# Substitutions in a minibinder against an MmcB-related protein

The starting design is a 69-residue minibinder that rests two helices against its target, a DNA repair protein MmcB-related protein from Komagataeibacter.

Target sequence: MHRPSAPQLQSAIRTGVSQMCRMHGWAVLHEFVLPDRRRADIMALTPQGDLLCIEIKSGLPDFRADHKWPDYLQWCDQLYFAVNQDFPRHILPKTAGLVIAATRPAAAQAATCMDCAIIRHPQRSPLAAARRRRLTLQFAMQAAERLGRVDMPQVEHAVKTALRVE

Starting design: PSEAERREAEKRDRYVKELVEEIVENFGENDPVTMRQIIPFLEQFGKYVNAKVRAKANAAIARLEALLQ

All structures and changes in binding described here are computed, not measured. Residues belong to the binder unless marked as the target's.

In helix 1, L19 and I23 lie against target I119, while E22 forms salt bridges with target R89 and R120. In helix 2, F41 covers a largely hydrophobic strand surface that includes target I100, A102 and A117. This design is the first lead, and each trial alters whichever design currently leads.

## Trial 1: D31L and V33L

Problem: Is the D31L, V33L variant predicted to be a poorer binder than the current lead?

Solution: Yes, a poorer one. Loop residue D31 hydrogen-bonds to target H121, and V33 in helix 2 touches target H24. The variant cannot be placed reliably on the target, so contacts cannot show which leucine is responsible. Both are dropped.

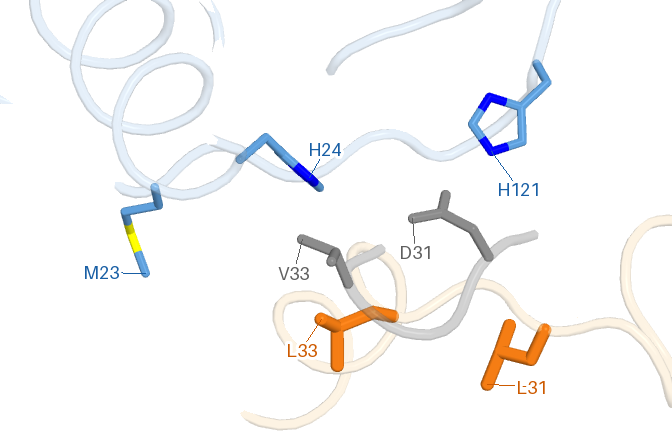
D31L and V33L near target M23, H24 and H121, with old side chains gray, new ones orange and target residues blue. Dashes in these pictures mark polar contacts in a single prediction; only those that persist from model to model count as bonds in the text.

## Trial 2: L19I and F45L

Problem: What would you expect L19I with F45L to do to binding strength, if anything?

Solution: The prediction is much stronger binding. Position 19 shifts its packing from target I119 to target I100. In helix 2, L45 only grazes target A102, where F45 rested, and Q44 gains contact with target D115. The new shapes may fit the strands better, though neither can be credited alone. This variant becomes the current lead.

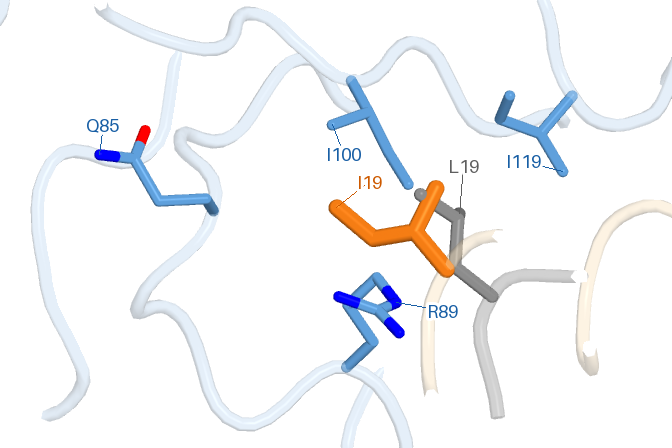
L19I among target Q85, R89, I100 and I119.

## Trial 3: E18W

Problem: Is binding lost with E18W?

Solution: Yes, predicted binding declines. E18 in helix 1 hardly reaches target R89, whereas tryptophan lies against target R89, L98 and I100. However, E22 loses its salt bridge to that arginine, and Q37 its hydrogen bond to the backbone of target I118. The bulky ring seems to disturb more than it adds, and E18 stays.

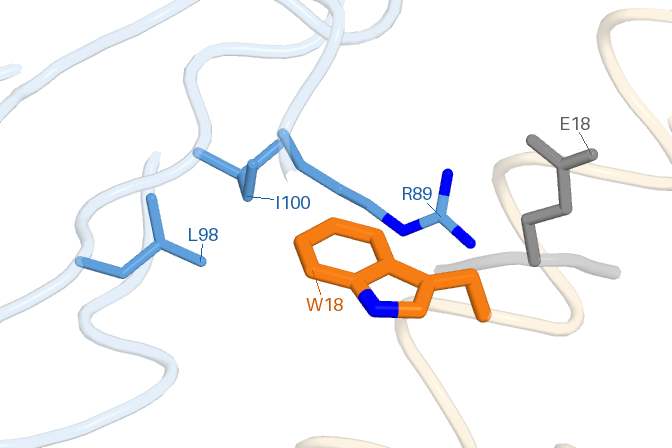
E18W beside target R89, L98 and I100.

## Trial 4: I19A

Problem: With I19A, is binding to the target tightened or loosened?

Solution: Greatly loosened, according to the prediction. Isoleucine packs against target I100, while alanine only skims target R89, I100 and I119. A lone methyl group probably leaves this part of the interface underfilled. The current lead keeps I19.

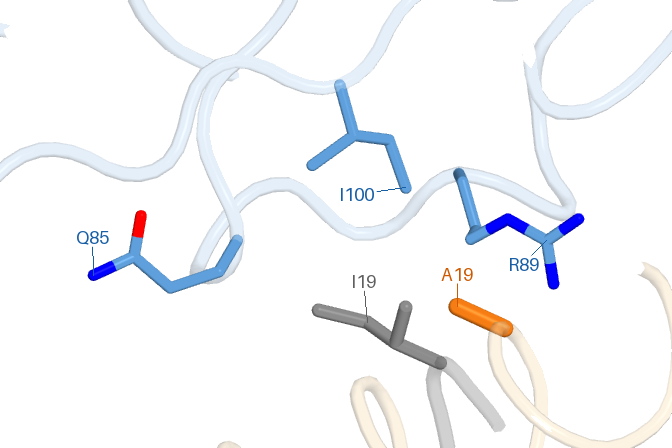
I19A near target Q85, R89 and I100.

## Trial 5: N26D and Y48H

Problem: In your opinion, do N26D and Y48H push affinity up or down?

Solution: Down, by a large computed margin. In the current lead, N26 in helix 1 meets target R120, and Y48 in helix 2 meets target P105 and A108. Aspartate might seem a natural partner for arginine, but no dependable arrangement emerges, leaving the cause unresolved. Neither substitution is kept.

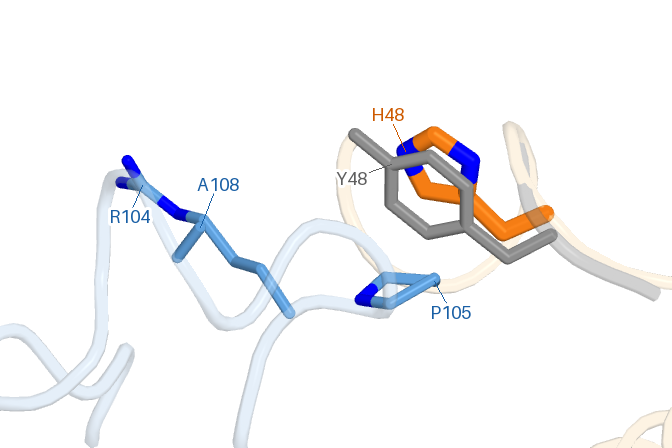
Y48H with target R104, P105 and A108.

## Trial 6: I23V

Problem: Is the I23V variant a poorer binder than the current lead?

Solution: No, it is predicted to be about equivalent. Either side chain reaches from helix 1 to target I119, suggesting that isoleucine's extra carbon contributes little. I23 stays.

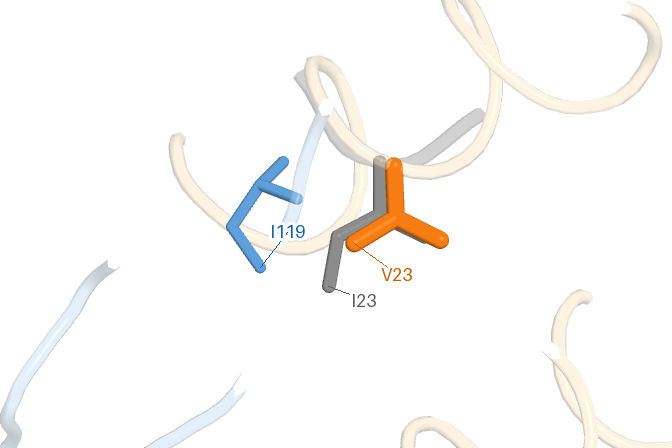
I23V beside target I119.

## Trial 7: E22V and Q44F

Problem: What effect, if any, would you expect E22V with Q44F to have on binding strength?

Solution: They are predicted to weaken it sharply. V22 touches target I119 but cannot form the salt bridges to target R89 and R120. In helix 2, position 44 trades target D115 for target A102, T103, R104 and M114. Lost charge pairing may outweigh the broader packing, although the substitutions are not tested separately. Both are discarded.

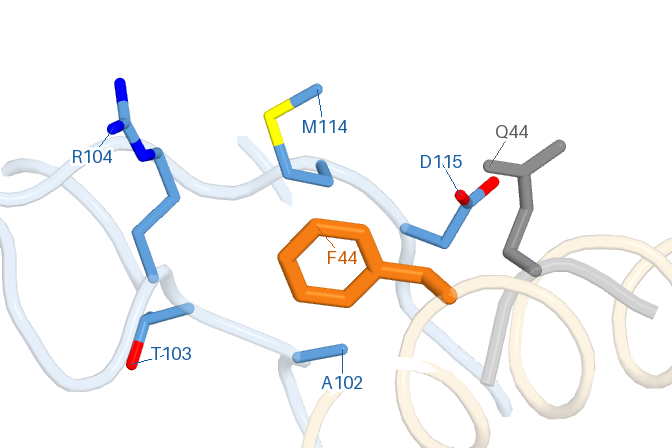
Q44F among target A102, T103, R104, M114 and D115.

## Trial 8: E22R and Q37L

Problem: Is binding lost with E22R and Q37L?

Solution: Yes, modelled binding declines steeply, and the binder's placement becomes uncertain. R22 puts a positive charge where glutamate paired with target arginines. In helix 2, leucine cannot reproduce the side-chain hydrogen bond from Q37 to the backbone of target I118. Either change could be harmful, and the current lead stands.

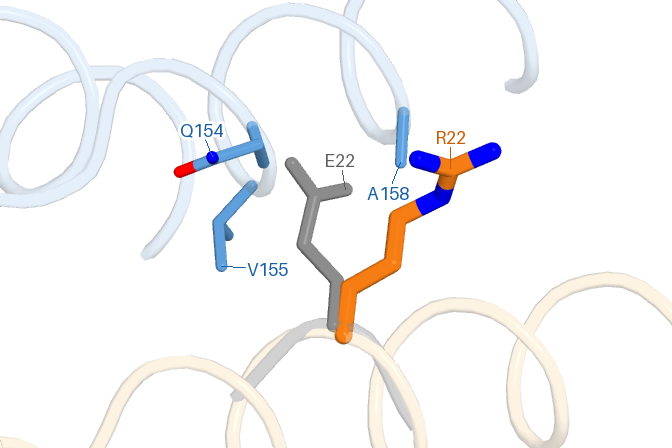
E22R with target Q154, V155 and A158, the old binder overlaid on the new pose.

## Trial 9: N30F

Problem: With N30F, is binding tightened or loosened?

Solution: Tightened, by the look of the prediction. Loop residue N30 has no consistent target partner, whereas phenylalanine settles against target I119. N26 gains a hydrogen bond to that residue's backbone, although I19 and Q37 lose contacts. A hydrophobic side chain plausibly suits this nonpolar neighbor better than an amide does. N30F joins the current lead.

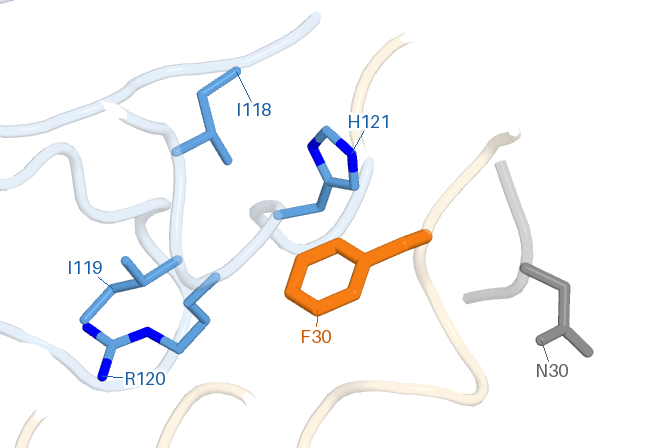
N30F with target I118, I119, R120 and H121, the old binder overlaid on the new pose.

## Trial 10: T34W

Problem: Would you say T34W pushes affinity up or down?

Solution: Down, as computed. T34 in helix 2 rests on target I118 and hydrogen-bonds to target H121. Tryptophan simply leans on that histidine, and D31 also loses its hydrogen bond there. The small polar side chain appears to fit better and is retained.

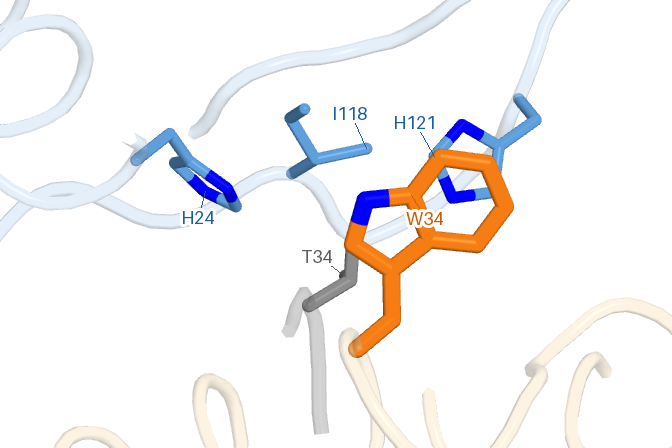
T34W near target H24, I118 and H121.

## Trial 11: F41L and Y48M

Problem: Is the F41L, Y48M variant a poorer binder than the current lead?

Solution: No, it is predicted to be a better one. L41 keeps target I100, D115 and A117 while exchanging target C116 for target A102. Position 48 moves from target R104 and P105 to target Q85 and A102. In helix 1, R12 gains a salt bridge to target D86, and Y15 reaches target F87 and P88. Replacing the rings may let the helices settle more favorably, and the pair is carried forward together.

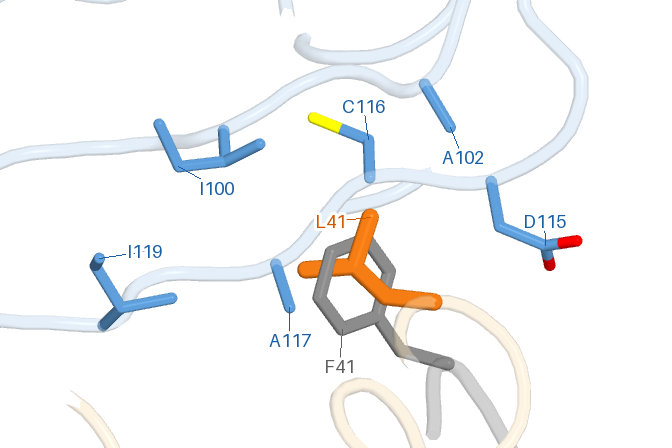
F41L among target I100, A102, D115, C116, A117 and I119.

## Trial 12: Y15R and D31L

Problem: What would you expect Y15R with D31L to do to binding strength?

Solution: Probably nothing, the prediction suggests. Like tyrosine, R15 lies along the target loop at D86, F87 and P88. It adds a hydrogen bond to the backbone of target D86, while E18 loses its salt bridge to target R89. D31 by now only brushes target H24, so little seems to be lost when leucine finds no lasting partner. The current lead is unchanged.

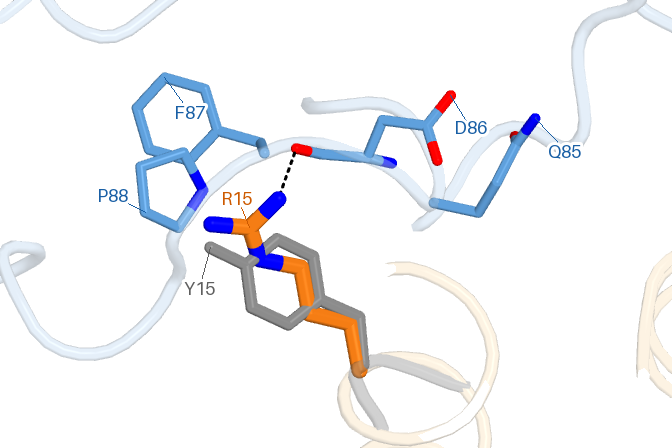
Y15R beside target Q85, D86, F87 and P88.

## Trial 13: E22D and E29K

Problem: Is binding lost with E22D and E29K?

Solution: No, predicted binding is preserved. The shorter D22 still pairs with target R89 but gives up target R120 and I119. Position 29 in helix 1 scarcely meets target H121 with either charge. Keeping an acid at 22 may be sufficient. Neither substitution is adopted.

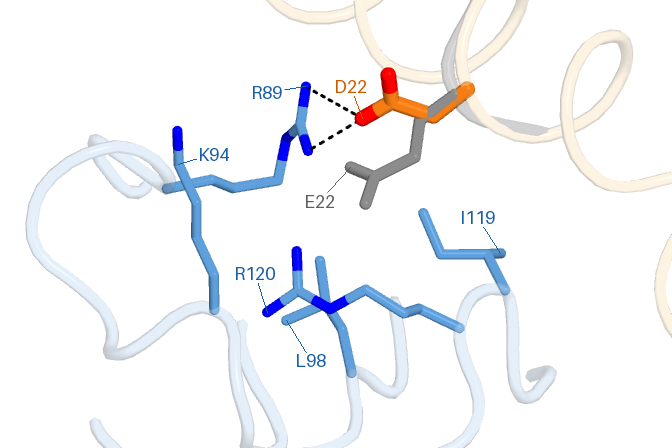
E22D with target R89, K94, L98, I119 and R120.

## Trial 14: E18G and Q44M

Problem: With E18G and Q44M, is binding tightened or loosened?

Solution: Seemingly neither, as modelled. G18 forfeits the salt bridge to target R89, while M44 keeps target M114 and swaps target D115 for target A102. These changes may be minor or may cancel out. The current lead stays.

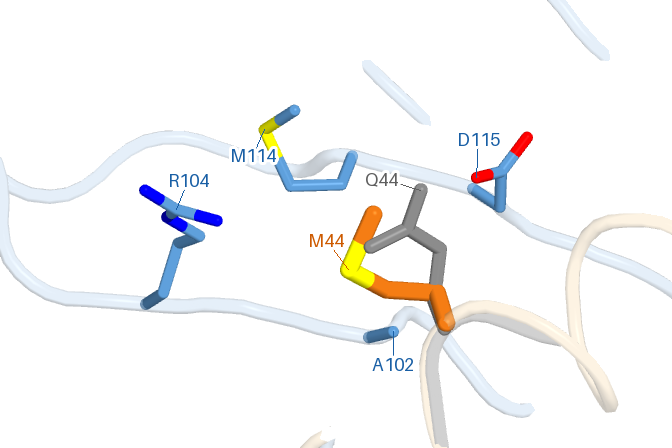
Q44M near target A102, R104, M114 and D115.

## Trial 15: R12S and F30L

Problem: In your view, do R12S and F30L push affinity up or down?

Solution: In neither direction, it seems from the prediction. S12 loses the salt bridge to target D86, and L30 only grazes target I119 and H121. Apparently neither that bridge nor the ring's closer packing is essential. R12 and F30 remain.

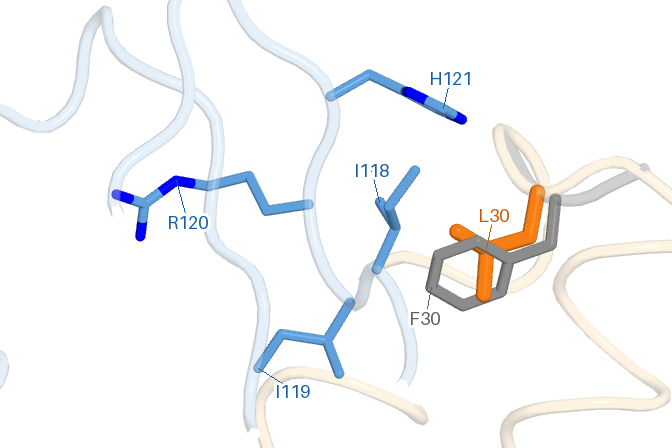
F30L beside target I118, I119, R120 and H121.

## Trial 16: E22W and L45Y

Problem: Is the E22W, L45Y variant a poorer binder than the current lead?

Solution: Yes, it is predicted to be far poorer, with no trustworthy binding arrangement. W22 removes the acid that pairs with target R89 and R120, and Y45 adds bulk where leucine meets target Q85 and A102. Lost charge, crowding or both could be responsible. The pair is rejected.

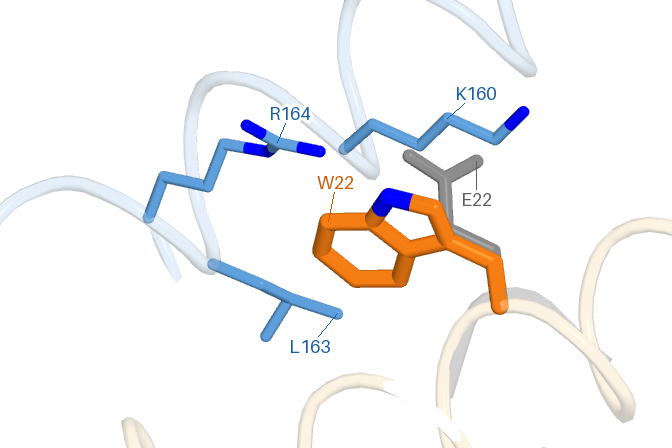
E22W with target K160, L163 and R164, the old binder overlaid on the new pose.

## Trial 17: F30L and L41V

Problem: What, if anything, would you expect F30L with L41V to do to binding strength?

Solution: Probably nothing, going by the prediction. L30 again touches target I119 only lightly. V41 leaves target I100 and A102 but covers target D115, C116 and A117, while Q44 replaces M48 against target A102. The strand surface seems to tolerate a smaller hydrophobic residue. The current lead holds.

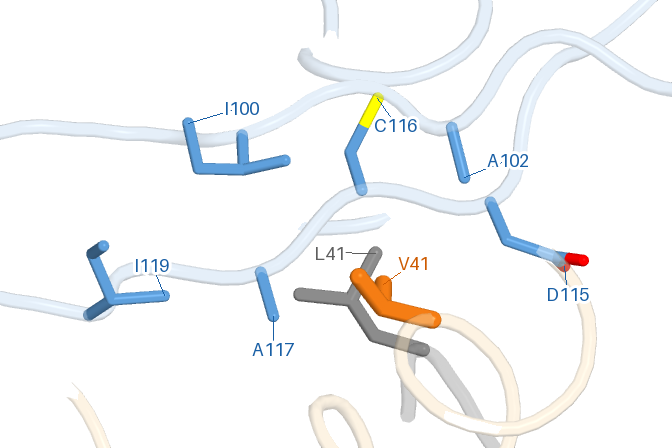
L41V among target I100, A102, D115, C116, A117 and I119.

## What this target wants from a binder

The best design carries L19I, N30F, F41L, F45L and Y48M. It is predicted to bind far better than the start, with a confidently modelled interface.

Final design: PSEAERREAEKRDRYVKEIVEEIVENFGEFDPVTMRQIIPLLEQLGKMVNAKVRAKANAAIARLEALLQ

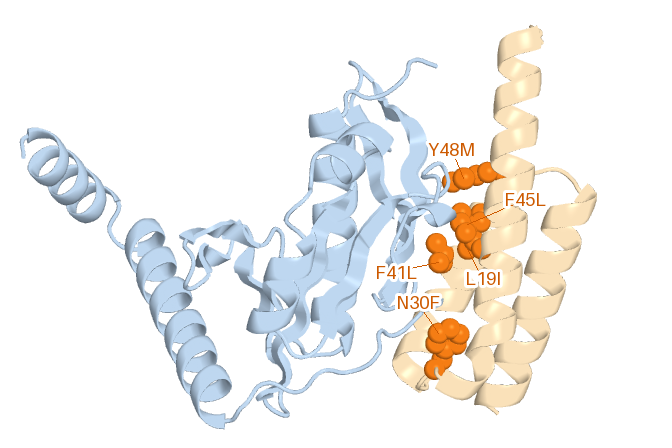
The whole final complex, with the target pale blue, the binder pale orange and side chains that differ from the start as orange spheres.

The predictions favor medium-sized hydrophobic side chains over the target strands around I100, A102, A117 and I119. Binder position 19 needs more bulk than alanine offers, while 23 and 41 tolerate valine. Leucine at 41 and 45 and methionine at 48 are favored, though each arrives in a paired substitution. Loop position 30 does better with phenylalanine than asparagine, and leucine appears to serve too.

Around this core, the predictions favor an acid at 22 facing target R89. Every variant without it fares far worse, although each carries a second substitution. They also support keeping threonine at 34 and, less directly, the hydrogen-bonding amides N26 and Q37. The salt bridges from 12 and 18 look dispensable. The changes to avoid are tryptophan at 18 or 34, alanine at 19, and a neutral or positive side chain at 22.